Researcher: A valine on one of the target's helices sits amid this site, with arginines nearby and a strand alongside. The target is UPF0102 protein KDB20_11150 from a Microthrixaceae bacterium, possibly just one domain of it.

Target sequence: MSTQRSTIGRDGETVAANWYLRAGYEIEARNWHCREGELDIVAHRIDERGVACVVVCEVKTRSSARFGSAAEAVTRSKQYKIRAATVRYLAQRDGGPCSIRFDVAVVDRSPHGYGVRVIEGAF

Starting minibinder, 63 residues: MSEEEKEEENKYAESVLRVLKKLGKSFPKEILKDILEDVKRKPGVDPKLLKEIEEYIKKILSQ

In silico complex, binder last:
């Protein structure tokens, strides 16, 4: 039996992943785990000059029924964990040179469905 | 600290060096200082390996 919180969190990650797909990215990984931490979404795209950009996105899912303020920042401790996990990921990634960007996706659930706002280069 | 922990911390540092060499100038310069700080926080990392990482990051940043 799954919990409401688990279902809401999974839906929020899917909403964020779909945002990247619509923006022309390919999803490389979701919920990638290692000793140092976890990466919610890893995506990439090739720009018009053929340069690969790999994005690591932390997803923050909120229910609009429960809150008033947005705490969109990723803590310094979490940033270190995400960077460390990203290093592990890149070391085993079968791909050539790329740029790296760290994003935050803020996903809000409302009566009208899910909204998403992506903060590119958030940290 | 256990030998197992030292081995894992050195494997992380080796991963850092491998990624630096693989990405070269494509590595985001803004986070290179943070990555070095992350490695320095690991007390089990071989000092020679840390020095090599520092030198590589300095080389990238000087370009």

How do they meet?

Modeller: All structures and binding effects here are computed, not measured. The binder's first two helices cover the site, with its Y12, V16, V19 and I35 around that valine, the target's V87. Its E8 forms a salt bridge with target R88, and its D34 and D38 with target R83.

Researcher: Does the binder retain less affinity with L23->F + D38->S + Y56->V?

Modeller: Yes, less is predicted. In helix 1, F23 rests on the target's P97 and C98, as leucine does. In helix 2, S38 keeps target Y80 but loses the salt bridge to R83. Position 56, in helix 3, has no lasting contact either way. The lost charge pair may matter, but no replacement is isolated.

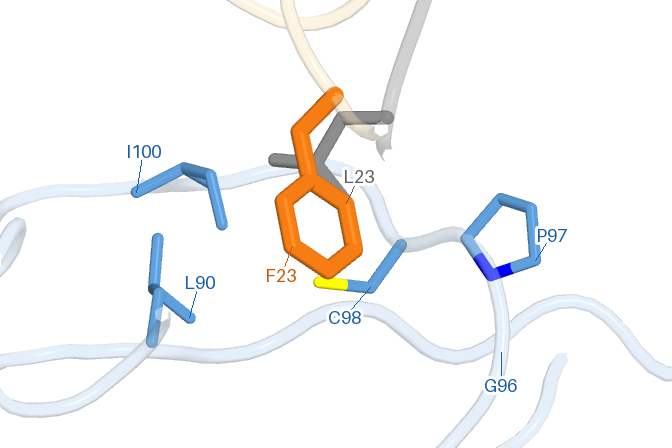
L23->F near target P97 and C98, with the old side chain gray, the new one orange and target residues blue. Dashes in these pictures mark polar contacts in a single prediction; the text counts only contacts that most of the models share.

Researcher: Does E8->W + V19->A leave the target bound more firmly?

Modeller: No, less firmly in the model. Both are in helix 1. W8 still lies against target R35 but cannot pair with R88. V19 covers the target's V87, L90 and A91, whereas the smaller alanine only grazes the first two. Either loss could contribute.

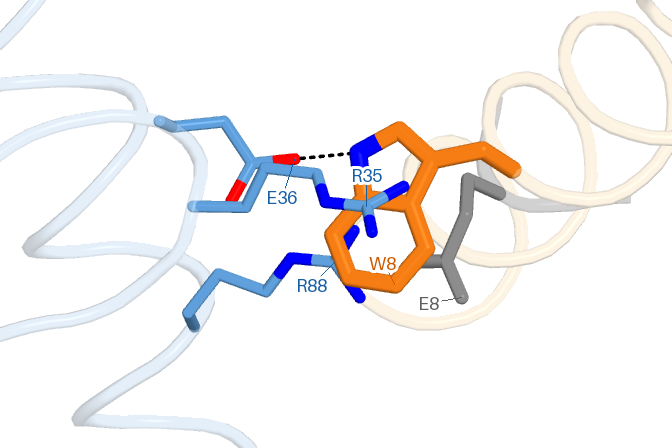
E8->W with target R35, E36 and R88.

Researcher: What is the expected effect of Y12->K + V16->A + S26->F, all in helix 1?

Modeller: It is expected to diminish binding, and the binder docks differently. Positions 12 and 16 both leave target V87, with K12 moving to P97. Position 26 goes from brushing the target's P97 to S99 stretch to covering Y80, R83, A84 and V87. Removing hydrophobic surface and adding it elsewhere may encourage the shift.

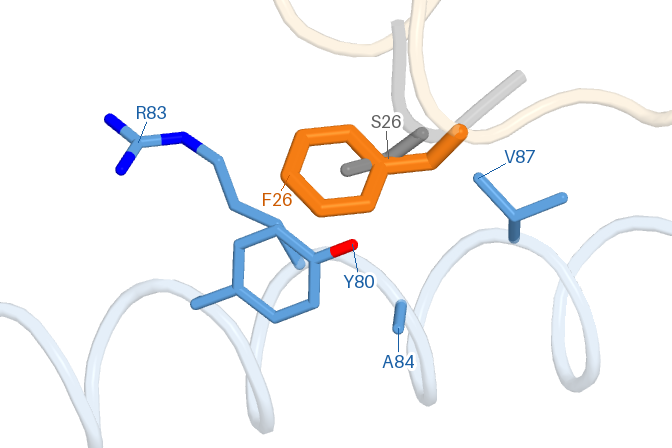
S26->F with target Y80, R83, A84 and V87, the old binder laid onto the new pose.

Researcher: Does Y12->F alone push affinity up or down?

Modeller: Down, by prediction. The ring stays on the target's A84 and V87 but no longer reaches E36. Only the hydroxyl is removed, so that polar tip seems useful at the charged edge of the patch.

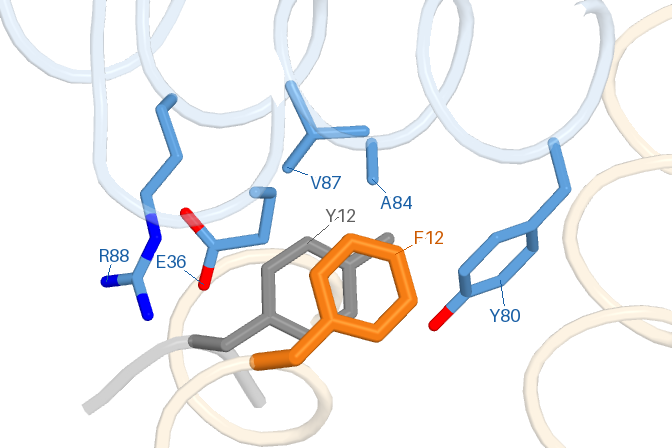
Y12->F with target E36, A84 and V87.

Researcher: What happens to binding with I31->Y + K42->R?

Modeller: Predicted binding increases, making this the best design so far. In helix 2, I31 touches target F102; tyrosine adds packing on R83 and I100 and a hydrogen bond to the R83 backbone. In the following loop, K42 has no stable partner, while arginine forms a salt bridge with target E36, despite the like charge of R35 nearby. Both plausibly help, although the binder's D38 loses its hold on target Y80 and R83.

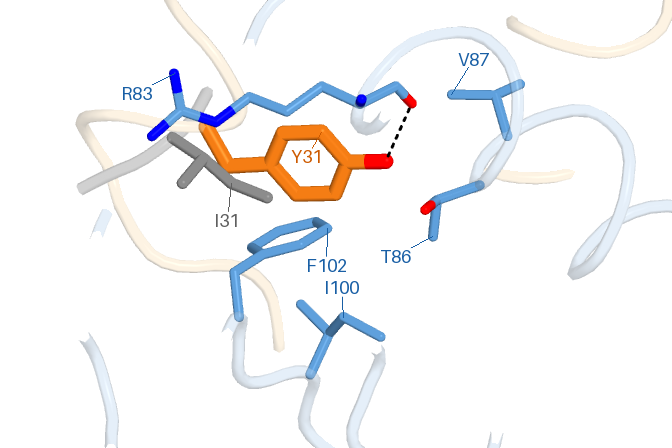
I31->Y with target R83, I100 and F102.

Researcher: Could Y12->L give that design a tighter hold?

Modeller: No, a far looser one is predicted. Y12 now spans the target's E36, A84, V87 and R88. With leucine no reliable pose emerges, so its contacts cannot be described. A shorter, branched side chain presumably cannot cover that span.

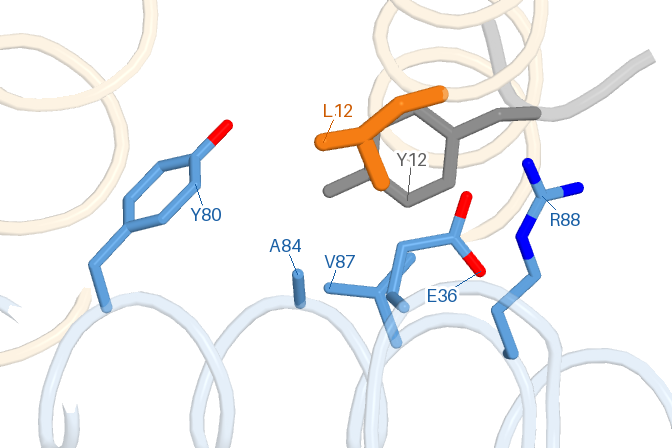
Y12->L with target E36, A84, V87 and R88.

Researcher: Does Y12->W retain less affinity than the best design so far?

Modeller: Yes, it is computed to retain less. Tryptophan keeps the target's charged E36 and R88 but leaves the nonpolar A84 and V87. Tyrosine's shape seems to reach both groups in a way the bulkier ring does not.

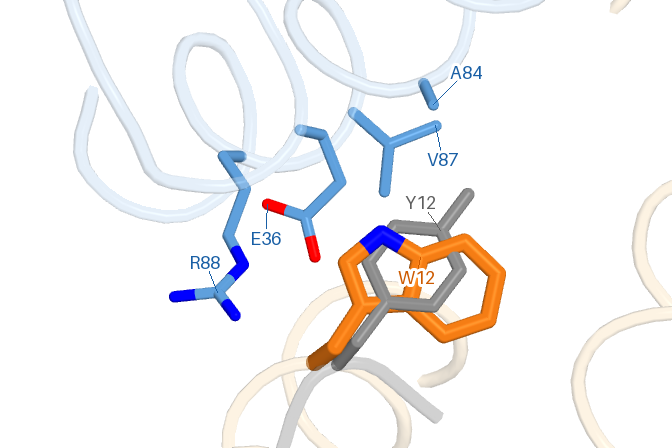
Y12->W with target E36, A84, V87 and R88.

Researcher: Is the target bound more firmly with I35->K, in helix 2?

Modeller: No, much less firmly, the model says. Lysine still touches target V87, as isoleucine does, while the binder's L23 loses target L90. The likely cost is a positive charge placed on a hydrophobic spot near target R83.

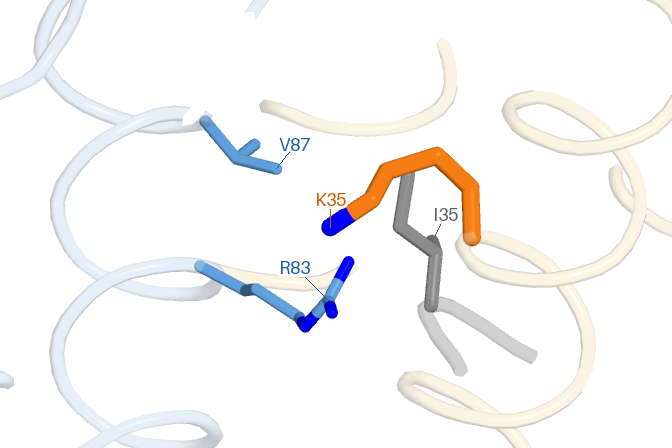
I35->K with target R83 and V87.

Researcher: What should R42->H do to binding?

Modeller: It is expected to diminish it sharply. Histidine, shorter and mostly neutral, loses the salt bridge to target E36 and finds no other steady partner. This suggests that a long, positive side chain matters in this loop.

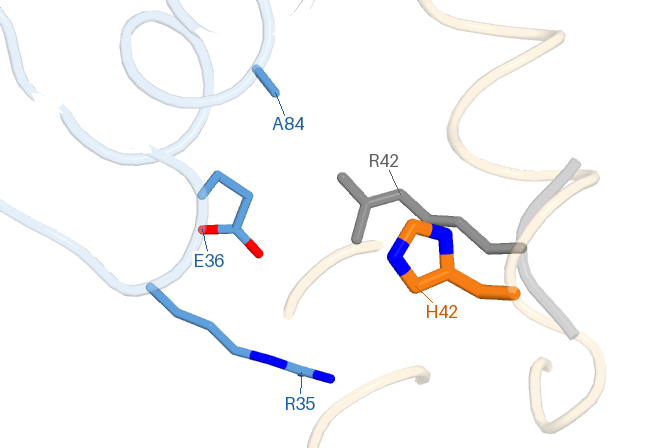
R42->H with target R35, E36 and A84.

Researcher: Which way does D34->E + D38->A, both in helix 2, move affinity?

Modeller: Down, in the prediction. D34 lies against target Y80 and pairs with R83; the longer glutamate still touches R83 but pairs with R76 instead. Position 38 trades a faint contact with target A84 for packing on Y80. The diverted salt bridge may be the cost, though the two effects cannot be separated.

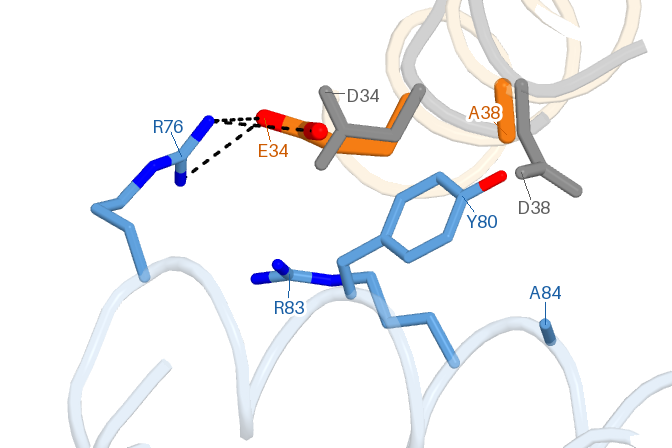
D34->E + D38->A with target R76, Y80, R83 and A84.

Researcher: What happens with E8->L?

Modeller: Modelled binding decreases. Leucine preserves the packing on target R35 but gives up the salt bridge to R88. A hydrophobic side chain may be a poor match between two arginines.

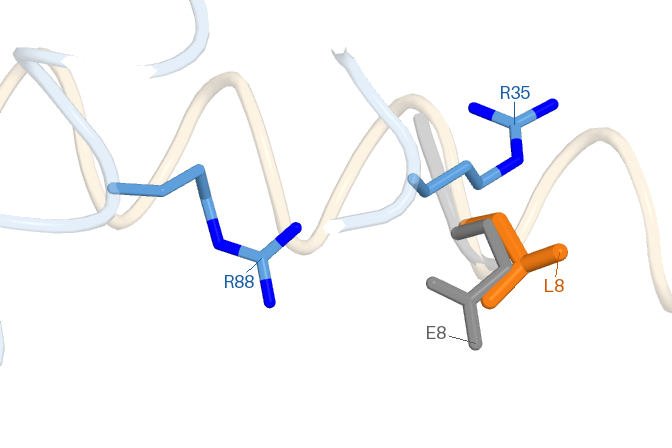
E8->L with target R35 and R88.

Researcher: Could E8->P tighten the hold?

Modeller: No, the predicted hold stays similar, so E8 remains. Proline also touches target R35 and lacks the R88 bridge, so losing that bridge cannot wholly explain leucine's result. Contacts shift farther along, with the binder's L23 and P28 reaching target I100, but whether that compensates is unclear.

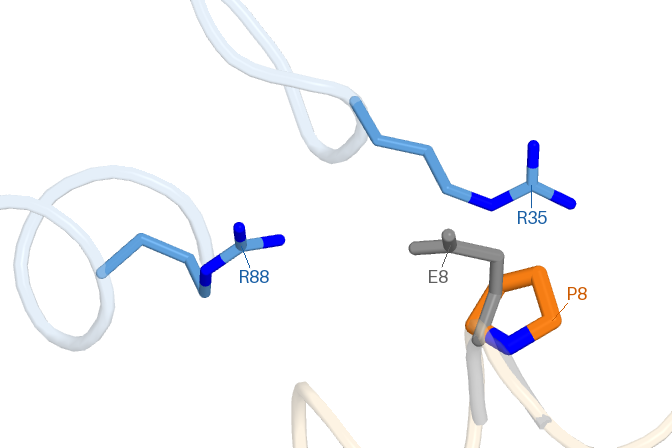
E8->P with target R35 and R88.

Researcher: Does F27->I, in the loop after helix 1, retain less affinity?

Modeller: No, it is predicted to hold much more, and becomes the best design so far. Phenylalanine rests on the target's L90 and I100, while isoleucine only skims I100. Its neighbors gain, however: binder R18 reaches target A91, K22 bonds to the L90 backbone, and L23 exchanges P97 for I100. Removing the ring perhaps lets helix 1 settle better.

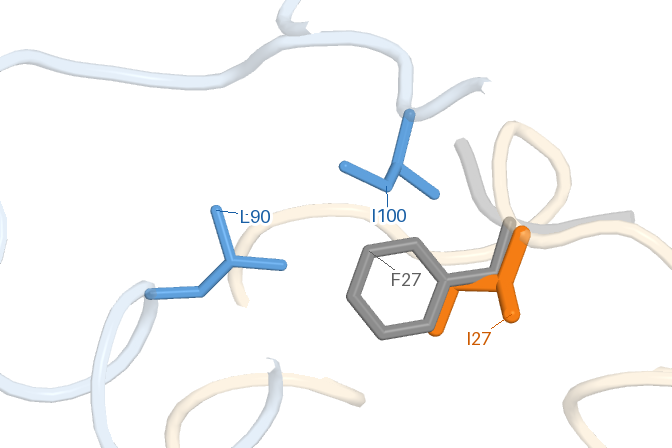
F27->I with target L90 and I100.

Researcher: Does R18->K, in helix 1, bind the target more firmly?

Modeller: No, about as firmly by prediction, so R18 stays. Both long, positive side chains lie on target A91. Lysine adds a hydrogen bond to its backbone, and the binder's K22 and S26 bond to the target's C98 backbone, yet these extras bring no clear benefit.

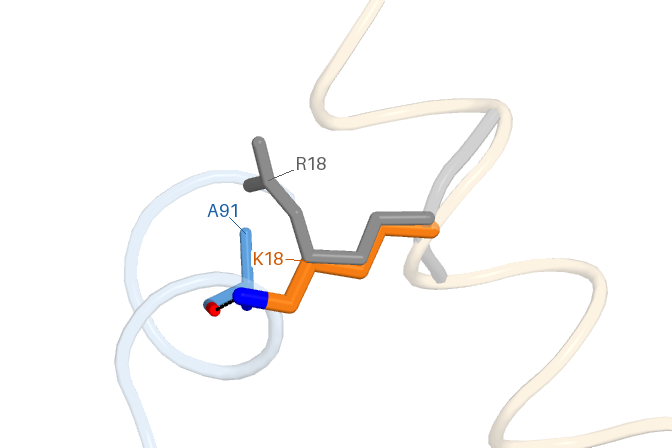
R18->K with target A91.

Researcher: What is expected of Y12->L + R18->I + D38->Y?

Modeller: Greatly diminished binding is expected. L12 keeps target E36 and R88 but loses A84 and V87. I18 stays on target A91, and Y38 gains packing on Y80 and A84. The binder's Y31 also loses target T86 and a bond to the V87 backbone. Leucine is the likeliest cause, given its earlier result alone.

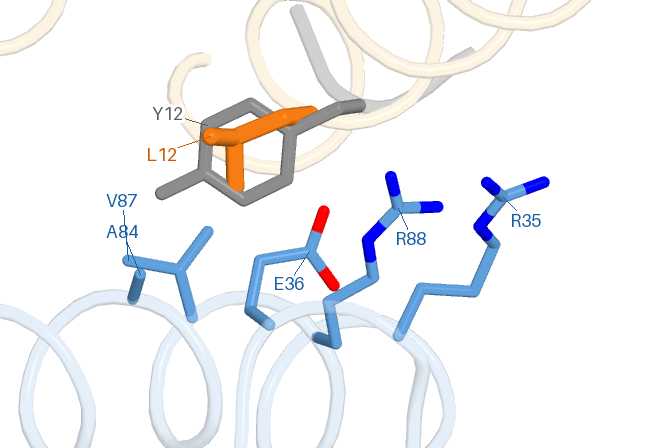
Y12->L with target E36, A84, V87 and R88.

Researcher: Does V19->I + K22->R + L23->N push affinity up or down?

Modeller: Far down, as modelled. Along helix 1, I19 loses target A91. R22 lies on target G96 and P97 without lysine's hydrogen bonds to the L90 and R93 backbone. N23 swaps packing on target L90, C98 and I100 for a bond to the C98 backbone. The blame cannot be assigned among them.

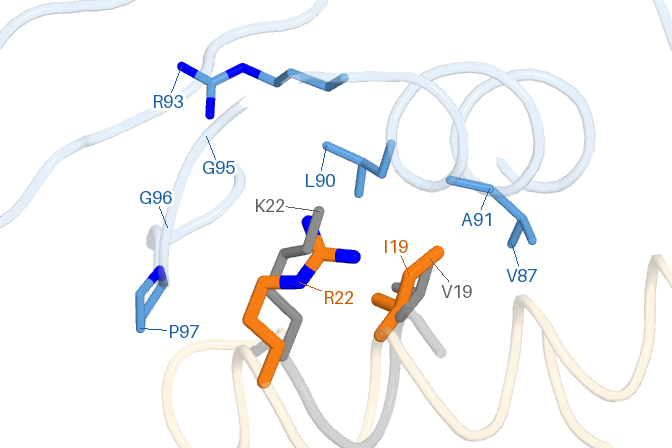
K22->R + V19->I with target V87, L90, A91, R93, G96 and P97.

Researcher: What happens to binding with L23->S + S26->T + D38->I?

Modeller: Predicted binding increases, and all three are kept. S23 gives up target L90 and I100 but touches C98 and bonds to its backbone. T26 moves from target S99 to V51 and C98, also bonding to that backbone. I38, in place of an aspartate that hardly reaches target A84, covers Y80, R83 and A84. Small hydroxyl side chains plausibly suit exposed backbone, and isoleucine the helix face, but none earns separate credit.

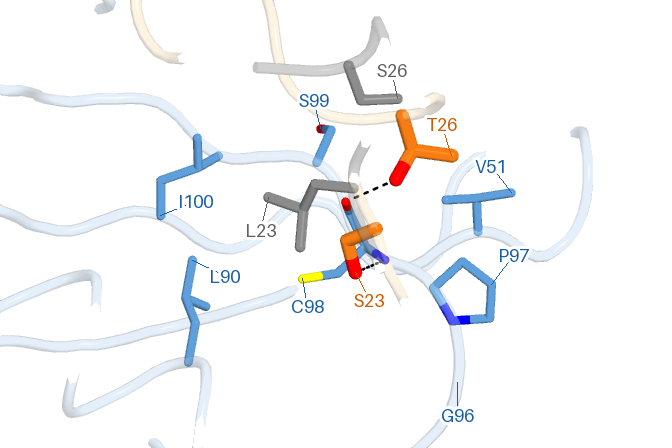
L23->S + S26->T with target V51, C98, S99 and I100.

Researcher: Which design is best overall?

Modeller: This last candidate, which carries L23->S + S26->T + F27->I + I31->Y + D38->I + K42->R. It is predicted to bind far better than the start, with a confidently modelled interface.

Final sequence: MSEEEKEEENKYAESVLRVLKKSGKTIPKEYLKDILEIVKRRPGVDPKLLKEIEEYIKKILSQ

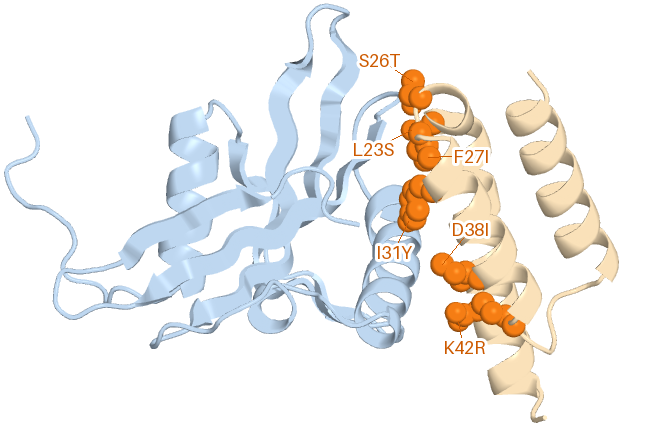
The final complex, with the target pale blue, the binder pale orange and side chains that differ from the start as orange spheres.

Researcher: What does this target want from a binder?

Modeller: The predictions favor hydrophobic cover for target V87 from the binder's V16, V19 and I35, with tyrosine at 12 spanning target E36, A84, V87 and R88. They favor arginine at binder position 42, facing target E36, and isoleucine over phenylalanine at 27.

Other preferences rest on combined replacements. These are binder Y31 between the target's helix and strand, D34 paired with target R83, I38 on target Y80, and K22, S23 and T26 bonding to the target's backbone from R93 to C98.

On the binder, the predictions argue against phenylalanine, leucine or tryptophan at 12, lysine at 35, histidine at 42 and leucine at 8. Additional contacts alone do not guarantee better predicted binding.